# Shaping a minibinder against a SEC7 domain protein

The starting design is a 70-residue minibinder with three helices, set against a SEC7 domain-containing protein from Caenorhabditis japonica. All structures here are computed, and every verdict on binding comes from a prediction rather than a measurement.

Target sequence: MFQGEGLSKSAIGEILGDNRPFALETLDLFTREHRLHNVPIVPALRQYLFSFRLPGESQKIDRILIKFAEIYVEQNPDYGSADQAHTVAYSCIMVNTLLHNPNVKDKPSLEKYIEMNEDLLATGSITVEQLTEVFQSVSVTQFKIPDEVAATGKGSVDDILLHAEREGWLFNKAVILF

Starting binder sequence: EEEEEEFSFELLALFLAAAERRSPKNAIAFLRLAKFFIEFVSDEEESEELVELIERMMEYYEEIEEEEEQ

Computed backbone of the complex, before any changes:
Amino acid sequence: MFQGEGLSKSAIGEILGDNRPFALETLDLFTREHRLHNVPIVPALRQYLFSFRLPGESQKIDRILIKFAEIYVEQNPDYGSADQAHTVAYSCIMVNTLLHNPNVKDKPSLEKYIEMNEDLLATGSITVEQLTEVFQSVSVTQFKIPDEVAATGKGSVDDILLHAEREGWLFNKAVILF
Amino acid sequence: EEEEEEFSFELLALFLAAAERRSPKNAIAFLRLAKFFIEFVSDEEESEELVELIERMMEYYEEIEEEEEQ
Repeated sequence: MFQGEGLSKSAIGEILGDNRPFALETLDLFTREHRLHNVPIVPALRQYLFSFRLPGESQKIDRILIKFAEIYVEQNPDYGSADQAHTVAYSCIMVNTLLHNPNVKDKPSLEKYIEMNEDLLATGSITVEQLTEVFQSVSVTQFKIPDEVAATGKGSVDDILLHAEREGWLFNKAVILF
Repeated sequence: EEEEEEFSFELLALFLAAAERRSPKNAIAFLRLAKFFIEFVSDEEESEELVELIERMMEYYEEIEEEEEQ
């Protein structure tokens, strides 16, 4: 395993999130070095996200979580699909924010959280068992997520729209078509 | 004291990026989850414009899904 002596967790995260070919190759190799076989997905994600600092840019984060999901299912083929593992990774981050960010006033119950996910359940992107596992595990032990990812700075709807424009194409397509 | 700073800006942007990577049906599901997240963490006043934008994005994907059925 490459040891980042002289590389901070932040420097590692920025490299792993970059979209250039060398960085994508590095992300693949870095993720494969984690031994996730027969590790439940929530502990596996904790181990993975502890080994570097998530970058603050959403497309970089998404790229990293997609790679985690792919490698996790490769090492645990009976778990389910990569789409399910990817959805579970997002669920972990969302539940962590909802339950452990001190700025969130009301905390959902498990029942409410399952209700919030009913469309995802209908598509098969996640199961009730997976949602329950995530909620219960994260309730007991929070994830260590960088403040710029899990917590908010001061923000408004305008700031979110500006961020979406910087991230590019999804919002631009939707705005153009409507 | 303003409560709008309480939602995770990057987490919301992350869910929107995830919707982009999915089929139209799954994109709609992620967008609905993002809508519930905003409504849960924000005041109703602060969330109205963003919820409307998310709903228009959902309509976009619904239109694509309907075209694929035909």

The binder's first two helices supply most of the interface. Its Leu14, Phe15, Leu33 and Phe37 cover a largely hydrophobic patch around the target's Tyr90 and Met94. Nearby, binder Arg21 and Arg32 form salt bridges with target Asp62 and Asp119. The binder's opening loop and third helix reach toward the target's C-terminal portion.

Each new design is compared with the incumbent, the best design so far. Mutations always refer to the binder.

## A18Q/S23D

What happens when Ala18 in the first helix becomes glutamine and Ser23 in the following loop becomes aspartate? The design is predicted to bind better, and it becomes the incumbent.

Gln18 keeps alanine's contact with target Tyr90 and adds a hydrogen bond to target His86. Position 23 has no consistent contact with the target in either form. A longer side chain reaching a polar partner is a plausible explanation, although the two mutations arrive together and neither can claim the credit.

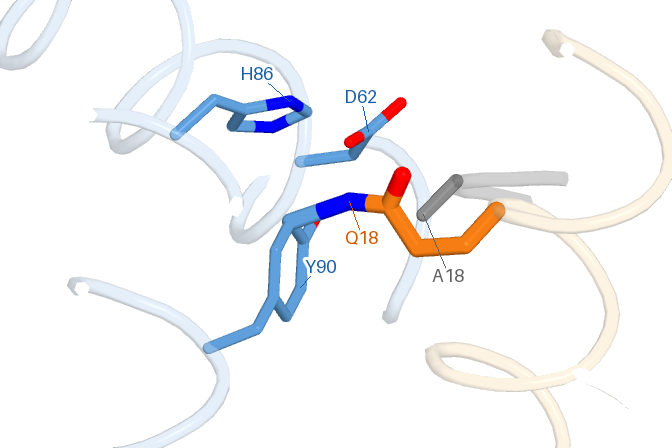
A18Q beside target Asp62, His86 and Tyr90, with the old side chain in gray, the new one in orange and target residues in blue. Throughout, dashed lines are the polar contacts of just the one model drawn; the text goes by what most predictions agree on, which may be fewer bonds.

## F9V

How does the binder fare with valine replacing Phe9, near the start of the first helix? The result is a predicted gain, so Val9 is carried forward.

Phenylalanine lies against target Gly155, Asp159 and Ile160. Valine keeps the aspartate and isoleucine and lets go of the glycine, while binder Asp43 gains a salt bridge to target Lys154. A compact hydrophobic group may fit more easily beside this target loop than a bulky ring does.

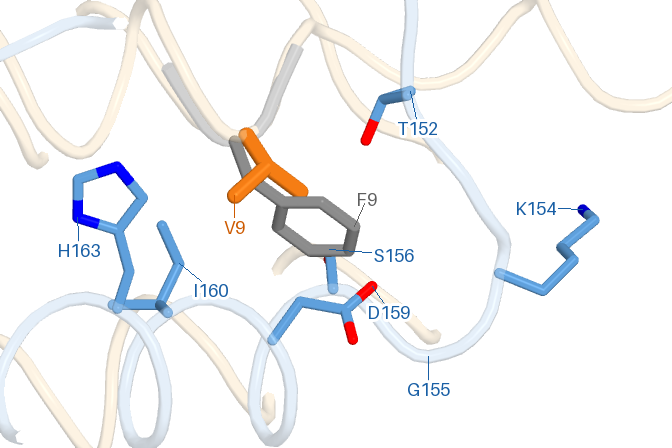
F9V, with target residues including Gly155, Asp159 and Ile160.

## E3G/F40Y

Does it matter if Glu3 in the opening loop becomes glycine and Phe40 in the second helix becomes tyrosine? Predicted affinity is about the same, and the incumbent stays.

Neither residue at position 3 holds on to the target. Tyr40 retains phenylalanine's contacts with target Leu98, Asp106, Pro108 and Met116, though not Lys112. Since the ring survives, it probably does much the same job.

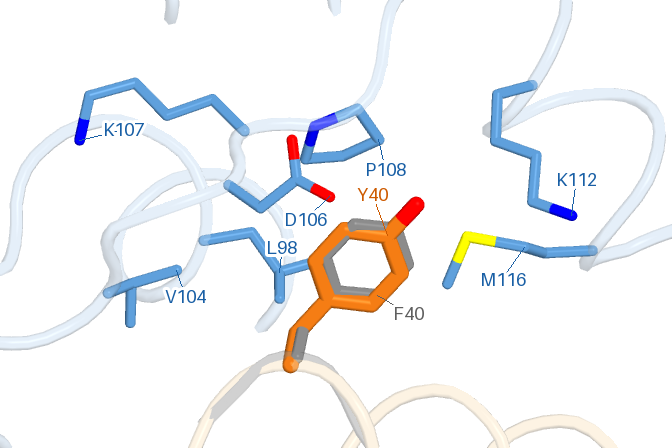
F40Y, with target residues including Leu98, Asp106, Pro108 and Lys112.

## F37M

What follows from exchanging Phe37, in the second helix, for methionine? This mutation is predicted to be very harmful and is discarded.

The phenyl ring spans target Met94, Thr97 and Leu98, whereas methionine reaches only Met94. Binder Val41 also loses touch with target Val104. Both side chains are hydrophobic, so the likely issue is shape: a thin, flexible chain cannot cover the surface that a broad ring does.

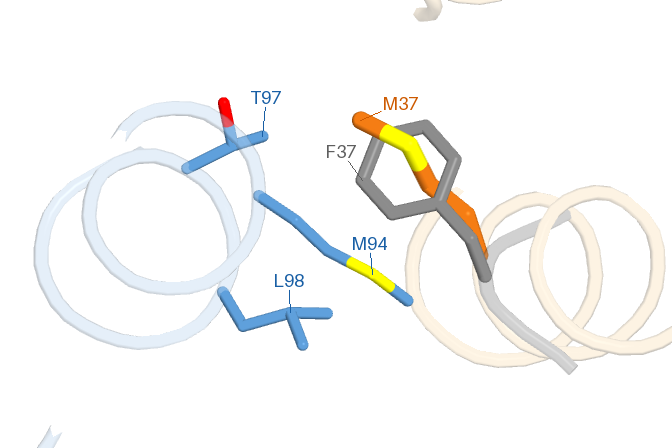
F37M beside target Met94, Thr97 and Leu98.

## L53F

And if Leu53 in the third helix grows into phenylalanine? The prediction hardly moves, so leucine remains.

The ring keeps leucine's contact with target Leu161 and adds Val157. Elsewhere, binder Arg22 gains a salt bridge to target Asp83 as binder Asp43 loses its bridge to target Lys154. The site seems to have room for a larger group without rewarding it.

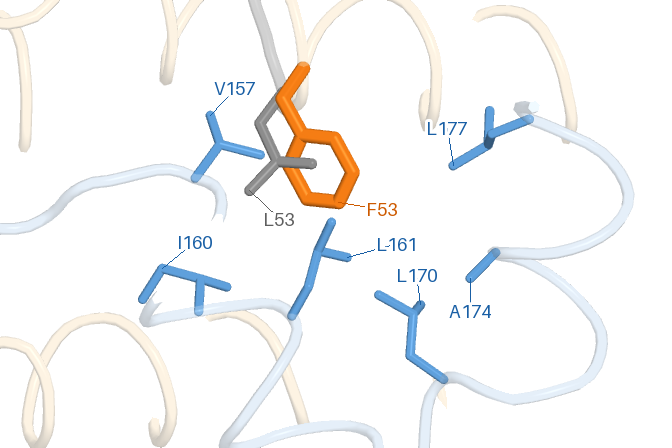
L53F, with target residues including Val157 and Leu161.

## E1N/F15M

What comes of asparagine in place of the terminal Glu1, with methionine in place of Phe15 in the first helix? Predicted affinity is higher, and both mutations enter the incumbent.

Position 1 makes no lasting target contact before or after. Phe15 touches target Tyr90 and Met94, while Met15 keeps only Met94. Elsewhere, binder Phe7 gains a backbone-to-backbone hydrogen bond with target Gly155, binder Ser8 bonds to the backbone of target Glu148, and binder Glu10 meets target Val149.

A more pliable residue at 15 might let this end of the binder settle against the target, but its effect cannot be separated from that of E1N.

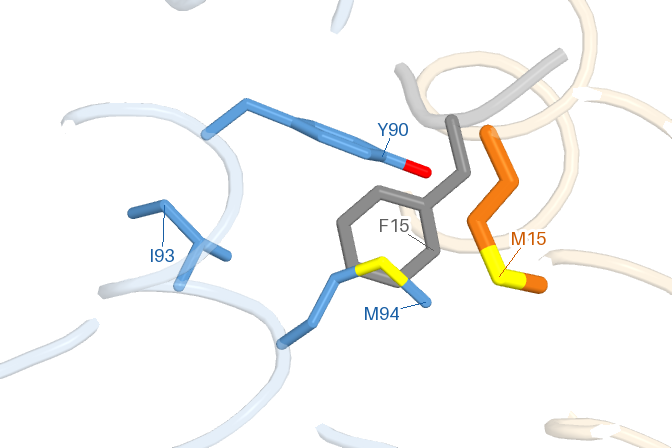
F15M beside target Tyr90, Ile93 and Met94.

## E6R/E20Q

How does the design respond when Glu6 in the opening loop becomes arginine and Glu20 in the first helix becomes glutamine? There is a large predicted loss, and neither mutation is kept.

Glu6 shares a backbone hydrogen bond with target Gly153, which Arg6 merely touches. The neighboring bond between binder Phe7 and target Gly155 disappears too. Gln20, meanwhile, stays against target Trp169, bonds to its backbone and adds a contact with Phe171.

Weaker pairing between the loops could outweigh those additions, though either mutation may be responsible.

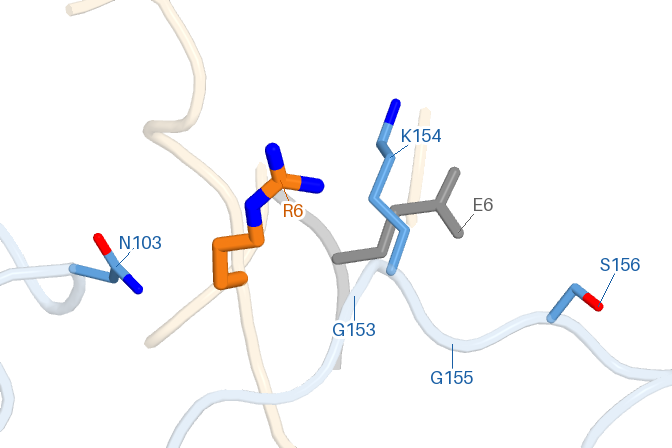
E6R, with target residues including Gly153, Lys154 and Gly155.

## R21K/F36D

Suppose Arg21 in the first helix becomes lysine and Phe36 in the second becomes aspartate: what then? The pair is expected to hurt binding badly, so the incumbent stands.

Lys21 preserves the salt bridge to target Asp62 but loses arginine's contact with target Ile66. Asp36 still touches target Met116, as phenylalanine does. Binder Phe7 and Ser8 lose their hydrogen bonds to the backbone of target Gly155 and Glu148. Arginine's longer reach and flat tip may matter beyond its charge, but this design alone cannot assign the blame.

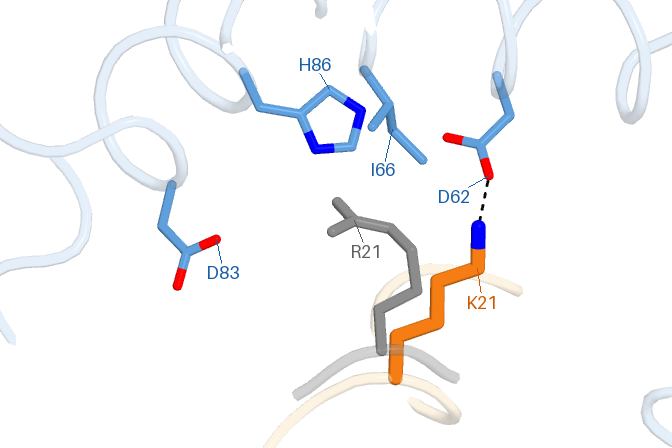
R21K, with target residues including Asp62 and Ile66.

## F7Y

What does a hydroxyl do when added to Phe7 in the opening loop? The design is predicted to bind much worse and is set aside.

Tyr7 touches target Gly155 and hydrogen bonds to its backbone, but the original backbone-to-backbone pairing is gone. Binder Glu10 and Leu11 both lose contact with target Val149. This suggests a local shift, although the contacts do not fully explain so large a change.

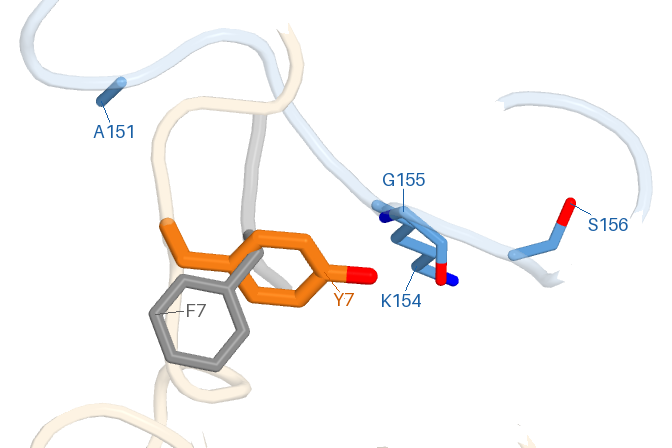
F7Y beside target Ala151, Lys154, Gly155 and Ser156.

## A13S/F36D

What about serine for Ala13 in the first helix, combined with aspartate for Phe36? Together they are predicted to be harmless but no improvement, and the incumbent is unchanged.

Ser13 keeps alanine's contact with target His163 and adds hydrogen bonds to it and to target Ser58. Asp36 again touches target Met116. New hydrogen bonds need not pay off, perhaps because polar groups give up water to form them. The tolerance of Asp36 here also shifts suspicion toward Lys21 in R21K/F36D.

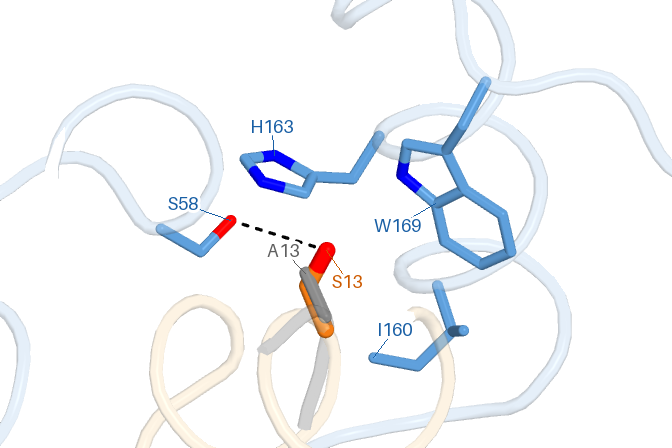
A13S beside target Ser58, Ile160, His163 and Trp169.

## F7Y/F36D

How do tyrosine at 7 and aspartate at 36 behave together? Predicted binding is level with the incumbent's, so neither is adopted.

Tyr7 again lacks the backbone pairing with target Gly155, and now rests against target Lys154. Asp36 remains beside target Met116. The backbones of binder Glu4 and Glu5 find new hydrogen bonds with target Asn103, and Glu5 also with Asn101. This alternative arrangement may compensate, though the contacts do not show why F36D would encourage it. The predicted cost of Tyr7 evidently depends on context.

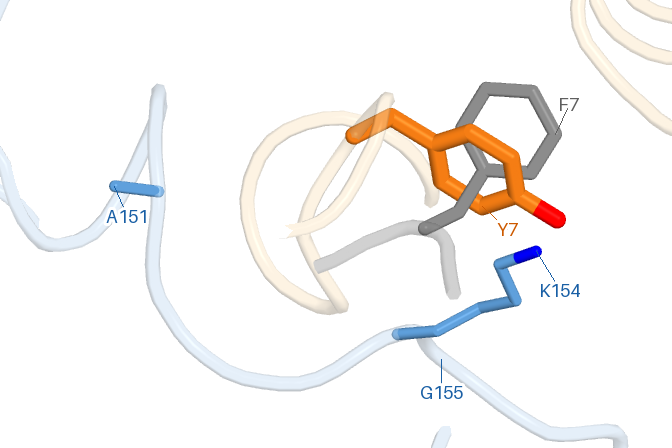
F7Y beside target Ala151, Lys154 and Gly155.

## F40Y

What does tyrosine at 40 do on its own in the current incumbent? It makes no real predicted difference, and phenylalanine stays.

Both rings lie against target Asp106, Lys107, Pro108 and Lys112. Tyrosine adds a hydrogen bond to the backbone of Asp106, while binder Phe7 loses its bond to target Gly155. As in E3G/F40Y, this target loop appears to accept either ring.

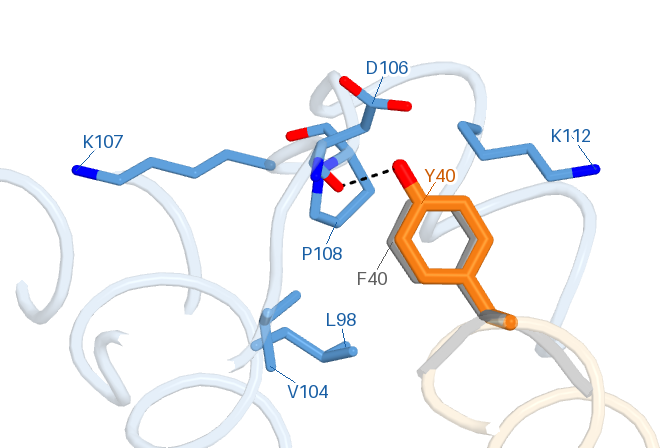
F40Y, with target residues including Asp106, Lys107, Pro108 and Lys112.

## F7Y/E10G

What if Tyr7 is instead paired with glycine in place of Glu10 in the first helix? Predicted affinity is far lower, and the design is dropped.

Glu10 lies against target Glu57, Glu148 and Val149 and hydrogen bonds with Ser58 and His163. Glycine only grazes target Ser58 and Thr152. Tyr7 loses the pairing with target Gly155 and just brushes Ala150 and Ala151.

Glycine removes a well-connected side chain and tends to destabilize helices, so it is a reasonable suspect. However, F7Y alone also gives a large predicted loss, leaving the share due to E10G unknown.

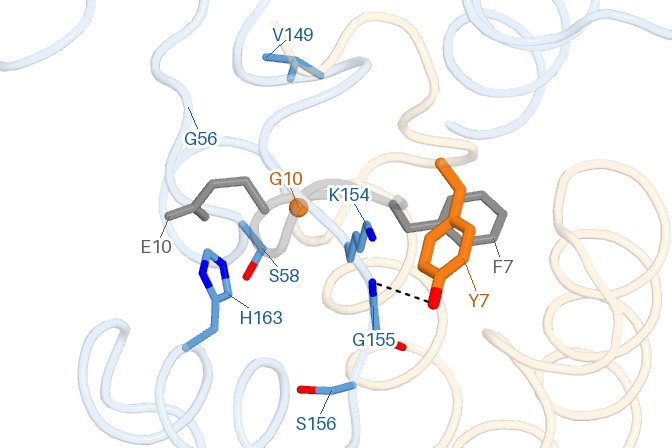
E10G and F7Y, with target residues including Ser58, Val149, Gly155 and His163.

## Q18A/F30L

What results from returning Gln18 to alanine while Phe30 in the second helix becomes leucine? The combination is predicted to be strongly harmful, and the incumbent holds.

In the incumbent, Gln18 hydrogen bonds to target Asp62 and rests on target Tyr90. Alanine gives up both, leaving only glancing contact with Asp62 and His86. Leu30 keeps target Tyr90 and Leu120 but loses Thr87. Shrinking both side chains probably leaves the area around Tyr90 poorly filled, though their separate effects are unresolved.

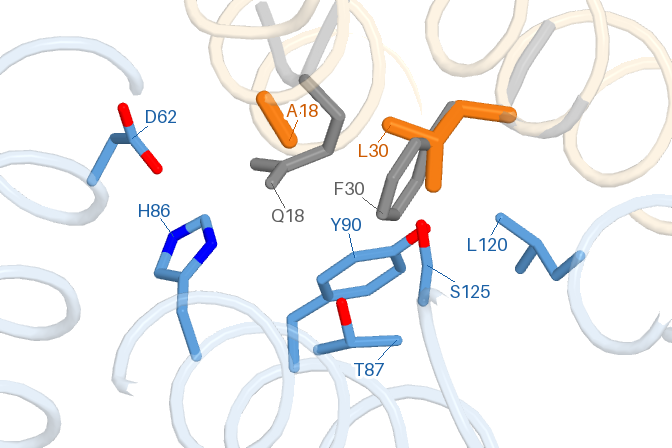
F30L and Q18A, with target residues including Asp62, Thr87, Tyr90 and Leu120.

## F36D

What does aspartate at 36 do by itself? Binding is expected to stay about the same, so Phe36 is retained.

Either side chain touches target Met116, and binder Phe37 now reaches that methionine as well. The ring at 36 therefore seems dispensable. This strengthens the inference that the predicted loss with R21K/F36D comes from Lys21, alone or in combination.

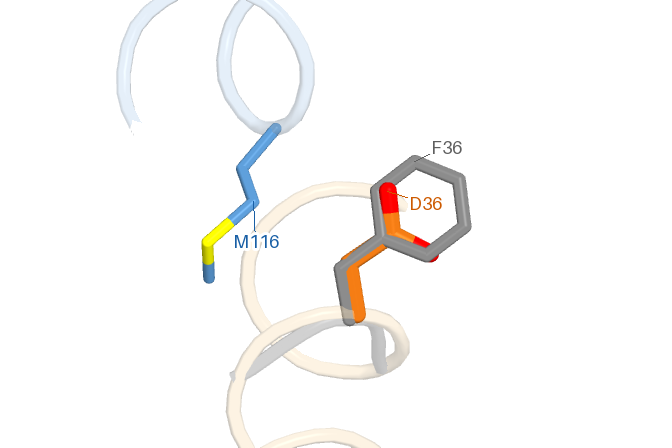
F36D beside target Met116.

## The resulting binder

The best design overall is the one reached with E1N/F15M, carrying E1N/F9V/F15M/A18Q/S23D relative to the start. It is predicted to bind far better than the starting design, and its interface is modelled with confidence.

Final binder sequence: NEEEEEFSVELLALMLAQAERRDPKNAIAFLRLAKFFIEFVSDEEESEELVELIERMMEYYEEIEEEEEQ

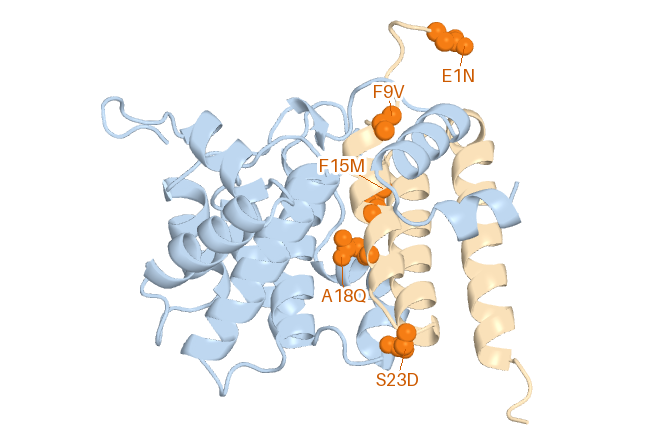
The whole final complex, with the target in pale blue, the binder in pale orange and side chains that differ from the start as orange spheres.

## What this target wants

The predictions favor a hydrophobic center with side chains matched to its shape. The clearest case is a broad ring at binder position 37, covering target Met94, Thr97 and Leu98. Compact valine is preferred to phenylalanine at 9. Met15 and Phe30 also belong in the favored design, although they are only tested alongside other mutations.

Around that center, the predictions favor long polar side chains: Gln18 and Arg21 near target Asp62, and Glu10 near target Ser58 and His163. That evidence also comes from paired mutations. In the opening loop, Glu6 and Phe7 are the safer choices, with their backbones meeting target Gly153 and Gly155.

The changes to avoid are methionine at 37, tyrosine alone at 7, and the pairs E6R/E20Q, R21K/F36D, F7Y/E10G and Q18A/F30L. There is more freedom at positions 13, 36, 40 and 53, where the substitutions tried leave predicted affinity about the same, even when they add a contact or a hydrogen bond.